# Shaping a nanobody against cytochrome c

The target, cytochrome c from Alphaproteobacteria: MAGLALAGAAITWAFAPSGGSDVRIAEGRALYAEHCAACHGANLEGQPNWKERLPSGRLPAPPHDETGHTWHHSDRQLIAITKHGPGALVPGYESDMPGFAGVLTDAEIEAVLAYIKSTWPEREHAFQEQRTRADPGP

The starting nanobody: QVQLVESGGGLVQPRGSLRLSCAASGFISSFSFVSWYRQAPGKEREMVSTIFLKSGRTNYSDSVKGRFTISRDNAKNTVYLHMNSLKPEDTAVYYCNARSPADSPWGQGTQVTVSS

Folding the sequences together gives this model.
């Protein structure tokens, strides 16, 4: 509902009474704080110098806010990365991010992603929704 | 400031078991999660298992899933790695790492050798 993905009409309804979306975002916030924030930042800011490789050759955890690249990915891609790590998209990619399949349920992963998306400005949110429409999944 | 000390490594026969300990000098529960890593000779360090300290949820790499169990004892400020059905491929130095927004200490490592 947030942002331009619903063509302005969604903006005019931002405060409509809703139990499901608000509850999911609140759940996602709590799950993010516990499972993601230590690496991706309590304010979604990522690690310092996240664009520069560590001595290991791996990249630090990137931001999940608008300054990072999370909003460039479809829902299918974000779910795959969260479940199985970044290697799910790029075979052979070495990462310190664990896969969360078996740690978080599918609904919990969706809740975390809903929280992350809820923090984005409208442009980034709309861009990501377009990515998702273009990549509807299996 | 918080120090982690691994122990429990050693030489073990194939199909044997070991329990590694990661003891913290302060409250282990002040961290978000603790992970075990291992590094075999000539290989990159890899994550083995993680425990999230508030929820108790756990994660395992595919290579150890079903054989290793991570657990914690908050009263003793200790995280354990219970290793069963050990294989020569499990031979490595095992390290624990705790993470919080403020601190990410590592232990010194403990050697596990599974005879071939």
């Amino acid at each position: 509902m947030a942002g331009l993905a619903l063509a302005g009409a969604a903006i005019t309804w931002a405060f409509a009474p809703s139990g499901g979306s608000d509850v999911r975002i609140a759940e996602g916030r709590a799950l993010y704080a516990e499972h993601c924030a230590a690496c991706h930042g309590a304010n979604l800011e990522g690690q310092p110098n996240w664009k520069e490789r560590l001595p290991s050759g791996r990249l630090p955890a990137p931001p999940h806010d608008e300054t990072g690249h999370t909003w460039h990915h479809s829902d299918r891609q974000l779910i795959a990365i969260t479940k199985h790590g970044p290697g799910a998209l790029v075979p052979g990619y070495e990462s310190d991010m664990p896969g969360f399949a078996g740690v978080l349920t599918d609904a919990e992963i969706e809740a975390v992603l809903a929280y992350i998306k809820s923090t984005w400005p409208e442009r980034e949110h709309a861009f990501q929704e377009q990515r998702t429409r273009a990549d509807p999944g299996p | 400031q918080v120090q982690l000390v691994e122990s429990g490594g050693g030489l073990v026969q194939p199909r044997g078991s070991l329990r590694l300990s990661c003891a913290a000098s302060g409250f282990i529960s002040s961290f978000s999660f603790v992970s075990w890593y291992r590094q075999a000779p000539g290989k990159e360090r890899e994550m083995v298992s993680t425990i999230f300290l508030k929820s108790g949820r756990t994660n395992y790499s595919d290579s150890v899933k079903g054989r290793f169990t991570i657990s914690r004892d908050n009263a003793k400020n200790t995280v354990y790695l219970h290793m069963n059905s050990l294989k020569p491929e499990d031979t490595a130095v095992y390290y624990c790492n705790a993470r919080s927004p403020a601190d990410s200490p590592w232990g010194q490592g403990t050697q596990v050798t599974v005879s071939s």

The site spans the target's helical residues between Glu34 and Cys39 and nearby loops, chiefly Glu94 to Val103. All structures and binding outcomes here are computed, not measured. Numbering runs sequentially along each chain, without an antibody scheme. Each step mutates the parent, the best binder so far.

## CDR2 and its neighbouring loops

Binder Phe33 rests on target Cys39, which binder Arg99 grazes, while binder Asn59 hydrogen-bonds to target Gly99's backbone and touches target Val103. Should I prioritize phenylalanine 33 to valine, asparagine 59 to histidine and arginine 99 to lysine together?

No, predicted binding falls. The variant has no reliable placement, and no single mutation can be blamed.

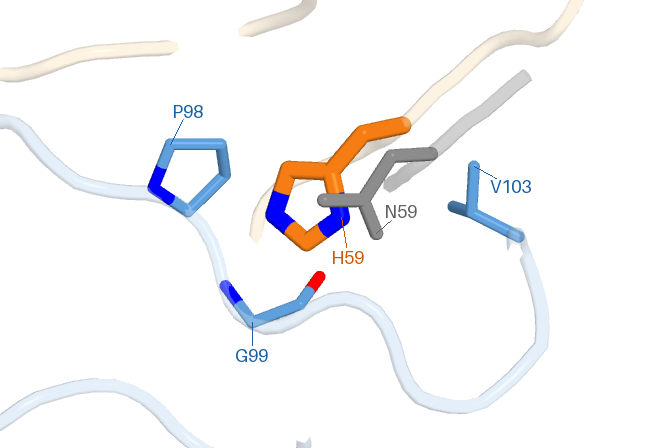
Asparagine 59 to histidine near target Pro98, Gly99 and Val103, with the old side chain gray, the new orange and the target blue. These views use one predicted model apiece and draw its polar contacts as dashes; the description keeps to bonds found in a majority of the models.

Binder Arg57 lies against target Val103, hydrogen-bonds to its backbone and forms a salt bridge with target Glu108. Is arginine 57 to lysine expected to increase affinity?

No, a decrease is expected, and the binding geometry becomes uncertain. Lysine keeps the charge, but its shorter reach may matter in this parent.

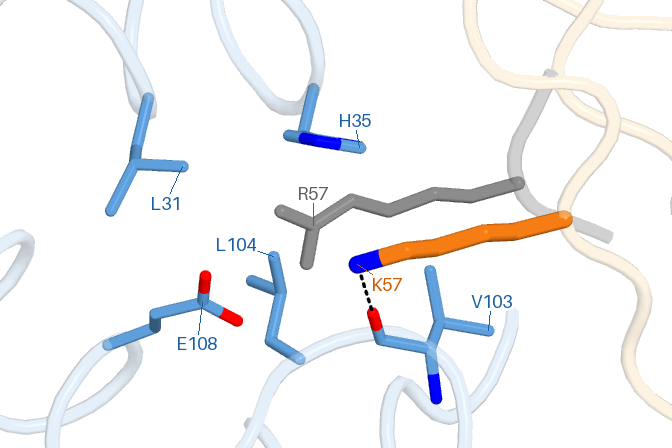
Arginine 57 to lysine near target Val103 and Glu108.

Binder Asn59 bonds to target Gly99, while binder Pro101 has no lasting contact. Weaker or stronger: the binder with asparagine 59 to serine and proline 101 to methionine?

Stronger, by prediction, and this becomes the parent. Ser59 only brushes target Gly99 and Val103, but Met101 settles against target Ala37 and Ala38. In the binder's framework, Tyr37 gains a hydrogen bond to target Asp96, and Met47 meets target Pro98. The added nonpolar contact plausibly helps, though neither mutation is tested alone.

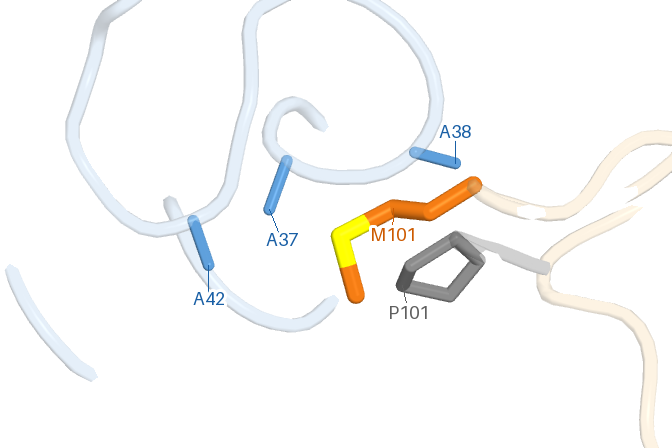
Proline 101 to methionine beside target Ala37, Ala38 and Ala42.

Binder Arg57 still engages target Val103 and Glu108. Where does arginine 57 to lysine land relative to this new parent?

On par in the prediction, so it is not kept. Lysine holds both Val103 contacts but drops the salt bridge. Binder Ser55 loses its hydrogen bonds to target Glu34, while binder Ser59 gains one to target Gly99's backbone. The cost of lysine seems to depend on its surroundings.

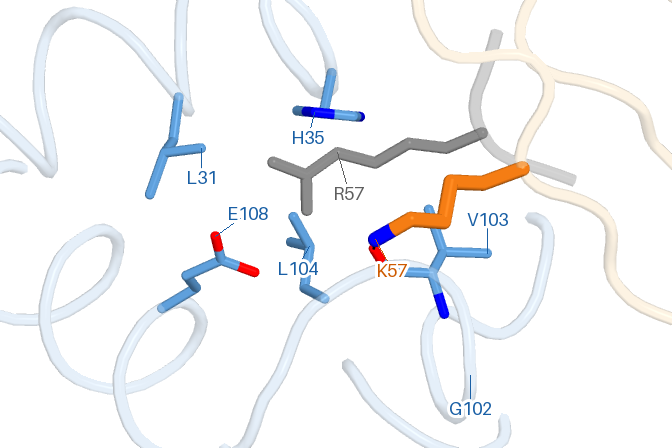
Arginine 57 to lysine near target His35, Val103 and Glu108.

## Positions 50, 58 and 33

Binder Thr50 skims target Pro98. Were the binder to carry threonine 50 to alanine, how would it fare?

Likely better than the parent, which it replaces. Ala50 has no steady contact, but binder Ser59 gains the hydrogen bond to target Gly99's backbone. A smaller side chain may let this target loop sit more comfortably.

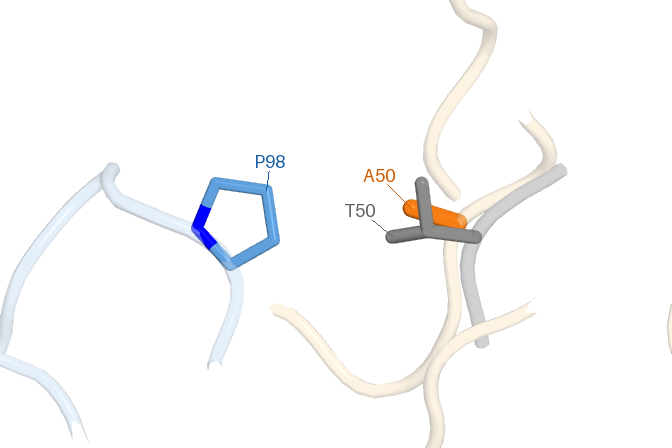
Threonine 50 to alanine beside target Pro98.

Binder Thr58 lightly touches target Gly102 and Val103. Is threonine 58 to valine expected to keep, gain or lose binding?

It likely keeps it, and the parent stays. Valine has a similar shape and makes the same faint contacts, suggesting that the hydroxyl contributes little.

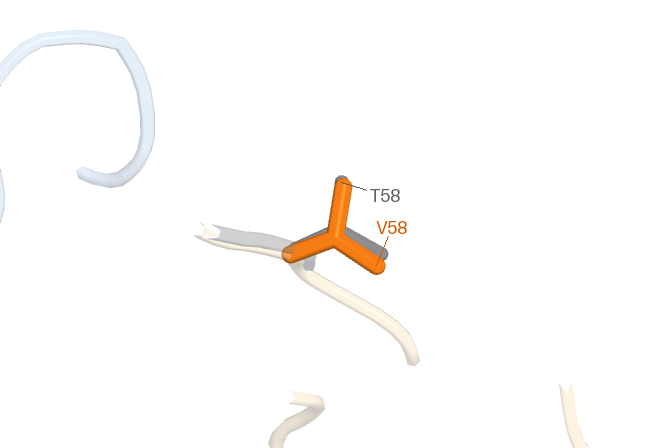
Threonine 58 to valine, with no target residue near enough to draw.

Binder Phe33 now lies against both Cys39 and Pro98 of the target. Should I prioritize phenylalanine 33 to glutamine?

No, predicted binding falls steeply, with no dependable bound arrangement. A flexible, polar amide is probably a poor substitute for a ring on this nonpolar patch.

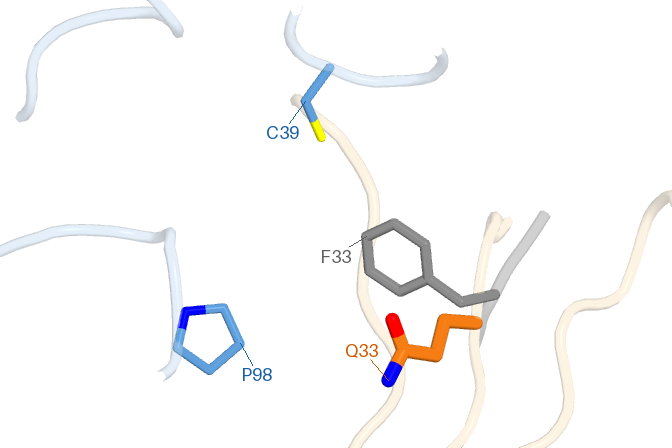
Phenylalanine 33 to glutamine near target Cys39 and Pro98.

Binder Thr58 remains at the fringe of target Gly102 and Val103. Is threonine 58 to alanine expected to increase affinity?

Yes, an increase is expected, and the mutation carries forward. The light contacts persist, and binder Ser55 loses its hydrogen bonds to target Glu34, so the contacts do not explain the gain.

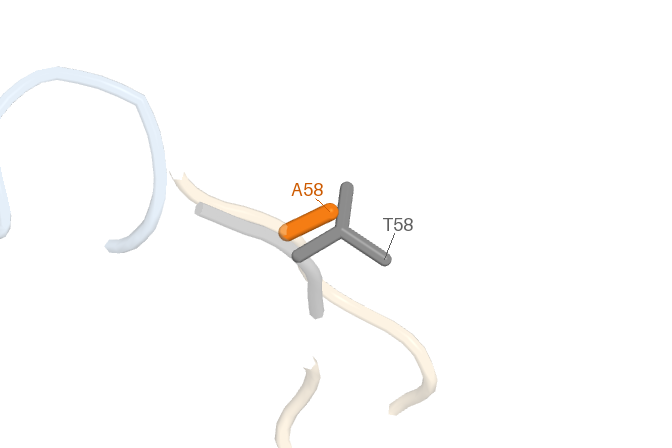
Threonine 58 to alanine, with no target residue near enough to draw.

## Contacts with the target's helix and loop

Binder Ala58 grazes target Gly102 and Val103, binder Ser59 bonds to target Gly99, and binder Ser100 brushes target Ala38. Weaker or stronger: alanine 58 to glycine, serine 59 to threonine and serine 100 to alanine together?

Much weaker, as modelled. Those contacts survive, and binder Phe52 gains target Pro98. However, binder Ser32 loses a hydrogen bond to target Glu34's backbone, binder Arg57 its salt bridge, and binder Met101 its contact with target Ala37. The loops may have shifted, though which mutation is responsible is unclear.

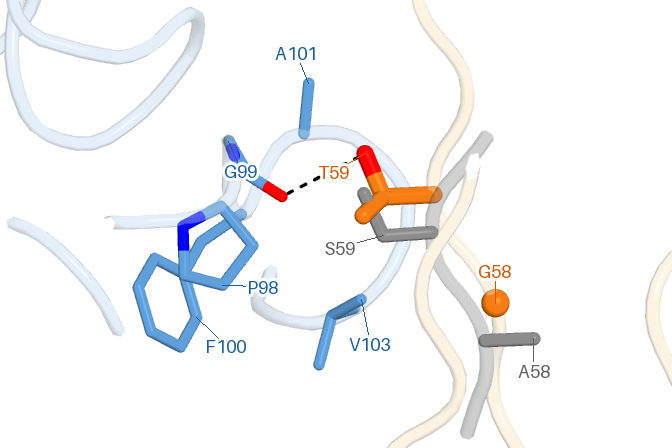
Serine 59 to threonine and alanine 58 to glycine near target Gly99 and Val103.

Binder Phe33 covers target Cys39 and Pro98, and binder Lys54 leans on target Glu34. Where does a variant with phenylalanine 33 to tyrosine and lysine 54 to arginine land?

Far below the parent in predicted binding. Tyr33 keeps both contacts, while Arg54 only skims Glu34. A hydroxyl on a nonpolar patch or the looser Glu34 contact could each contribute.

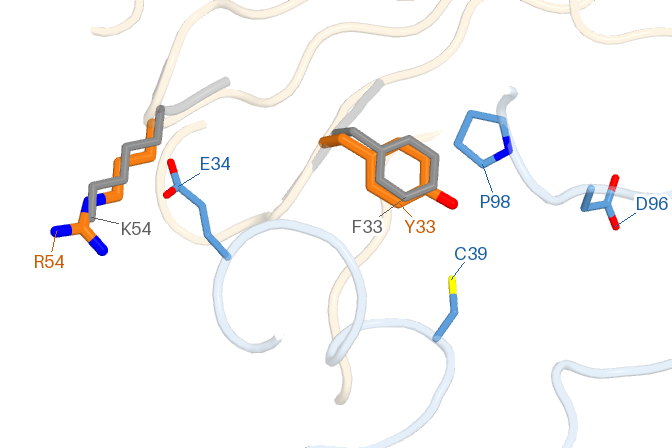
Phenylalanine 33 to tyrosine and lysine 54 to arginine near target Glu34, Cys39 and Pro98.

Binder Ser32 bonds to target Glu34's backbone, binder Arg57 holds target Val103 and Glu108, and binder Ser104 has no steady partner. How would the binder fare with serine 32 to threonine, arginine 57 to lysine and serine 104 to asparagine?

Likely better, and all three carry forward. Thr32 trades the bond for light contact with target Glu34, His35 and Ala38. Lys57 only rests on Val103, Asn104 stays free, and binder Phe52 gains target Pro98. Nonpolar fit may outweigh the lost polar bonds, but no single mutation earns the credit.

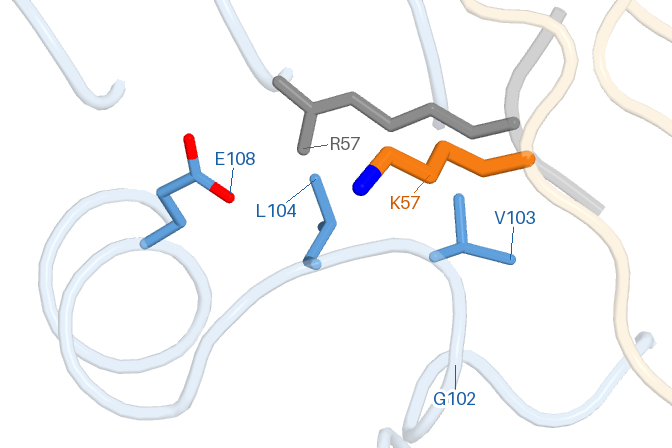
Arginine 57 to lysine near target Val103 and Glu108.

## CDR3 and the surface around target Pro98

Binder Ser100 just reaches target Ala38. Is serine 100 to isoleucine expected to keep, gain or lose binding?

It likely loses a great deal, and no trustworthy complex emerges. The branched side chain may crowd the helix or distort CDR3.

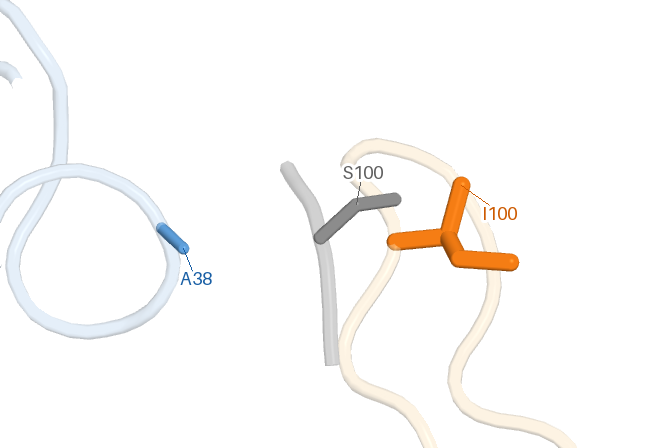
Serine 100 to isoleucine, overlaid on the parent's pose beside target Ala38.

Binder Ser59 bonds to target Gly99, binder Ser100 grazes target Ala38, and binder Met101 covers target Ala37, Ala38 and Ala42. Should I prioritize serine 59 to asparagine, serine 100 to tryptophan and methionine 101 to tyrosine together?

No, predicted binding drops sharply and the placement is uncertain. Two large rings may overfill the space beside the helix, although the mutations' effects cannot be separated.

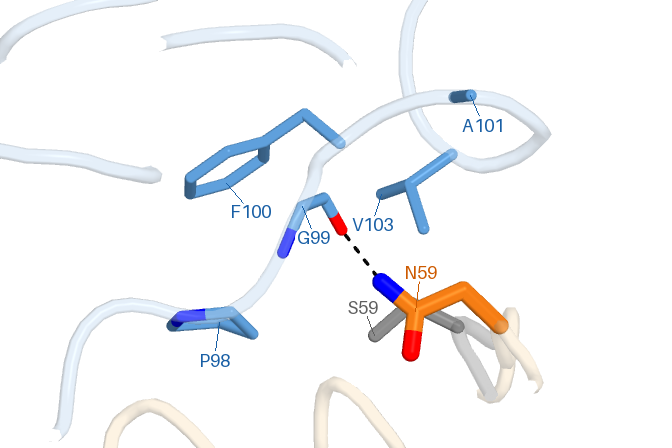
Serine 59 to asparagine near target Gly99 and Val103.

Binder Phe52 nestles among target His35, Pro98, Phe100 and Val103. Is phenylalanine 52 to isoleucine expected to increase affinity?

No, a large decrease is expected, with no convincing fit. Isoleucine is also hydrophobic, but probably cannot span helix and loop as the flat ring does.

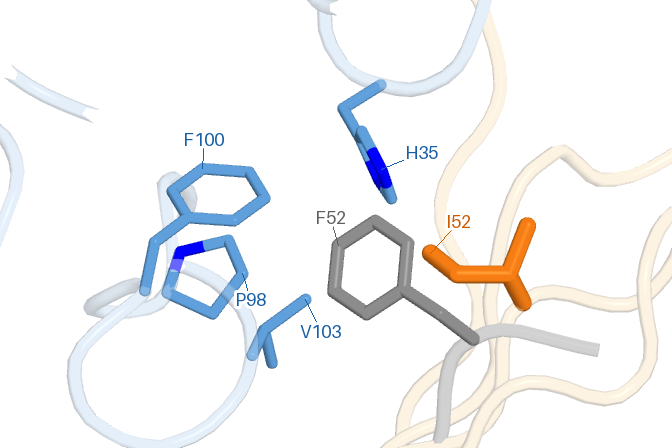
Phenylalanine 52 to isoleucine among target His35, Pro98, Phe100 and Val103.

Binder Ala50 now grazes target Pro98, and binder Ser100 brushes target Ala38. Weaker or stronger: alanine 50 to leucine with serine 100 to glycine?

Much weaker, by prediction. Leu50 presses on Pro98, but binder Phe33 and Met47 lose it, and binder Glu46 moves away from the like-charged target Glu94. Gly100 still skims Ala38. Leucine may displace its neighbours, or glycine may loosen CDR3.

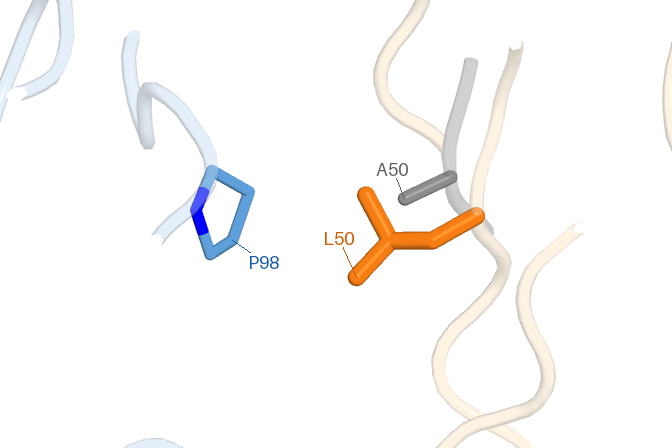
Alanine 50 to leucine beside target Pro98.

## The whole interface

The best design, predicted to bind far better than the start through a confidently modelled interface: QVQLVESGGGLVQPRGSLRLSCAASGFISSFTFVSWYRQAPGKEREMVSAIFLKSGKASYSDSVKGRFTISRDNAKNTVYLHMNSLKPEDTAVYYCNARSMADNPWGQGTQVTVSS

It carries Thr32, Ala50, Lys57, Ala58, Ser59, Met101 and Asn104.

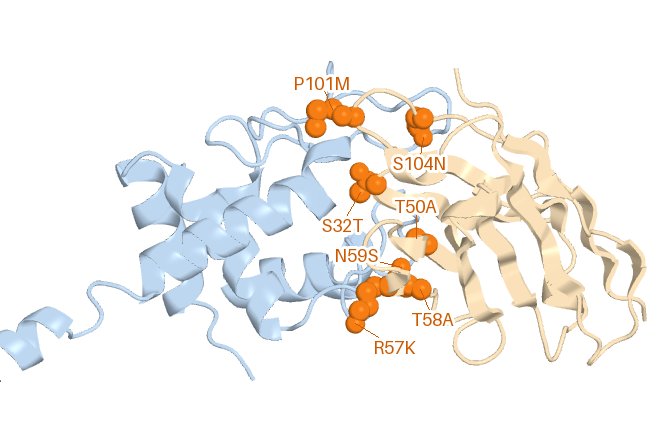
The final complex, with the target pale blue, the binder pale orange and changed side chains as orange spheres.

The predictions favor phenylalanine at binder positions 33 and 52, covering target Cys39, Pro98, His35, Phe100 and Val103. The best design adds a flexible, nonpolar Met101 over the target's alanines and Met47 against target Pro98. Its hydrogen bonds run from binder Ser59, Tyr37 and Arg45 to target Gly99, Asp96 and Arg58, respectively. Binder Lys57 rests on target Val103, and the salt bridge to target Glu108 appears dispensable in this setting.

Alanine is favored at binder positions 50 and 58, and serine at 100. The predictions argue against bulk at 100, glutamine at 33 and isoleucine at 52, and, less certainly, against tyrosine at 33 or leucine at 50.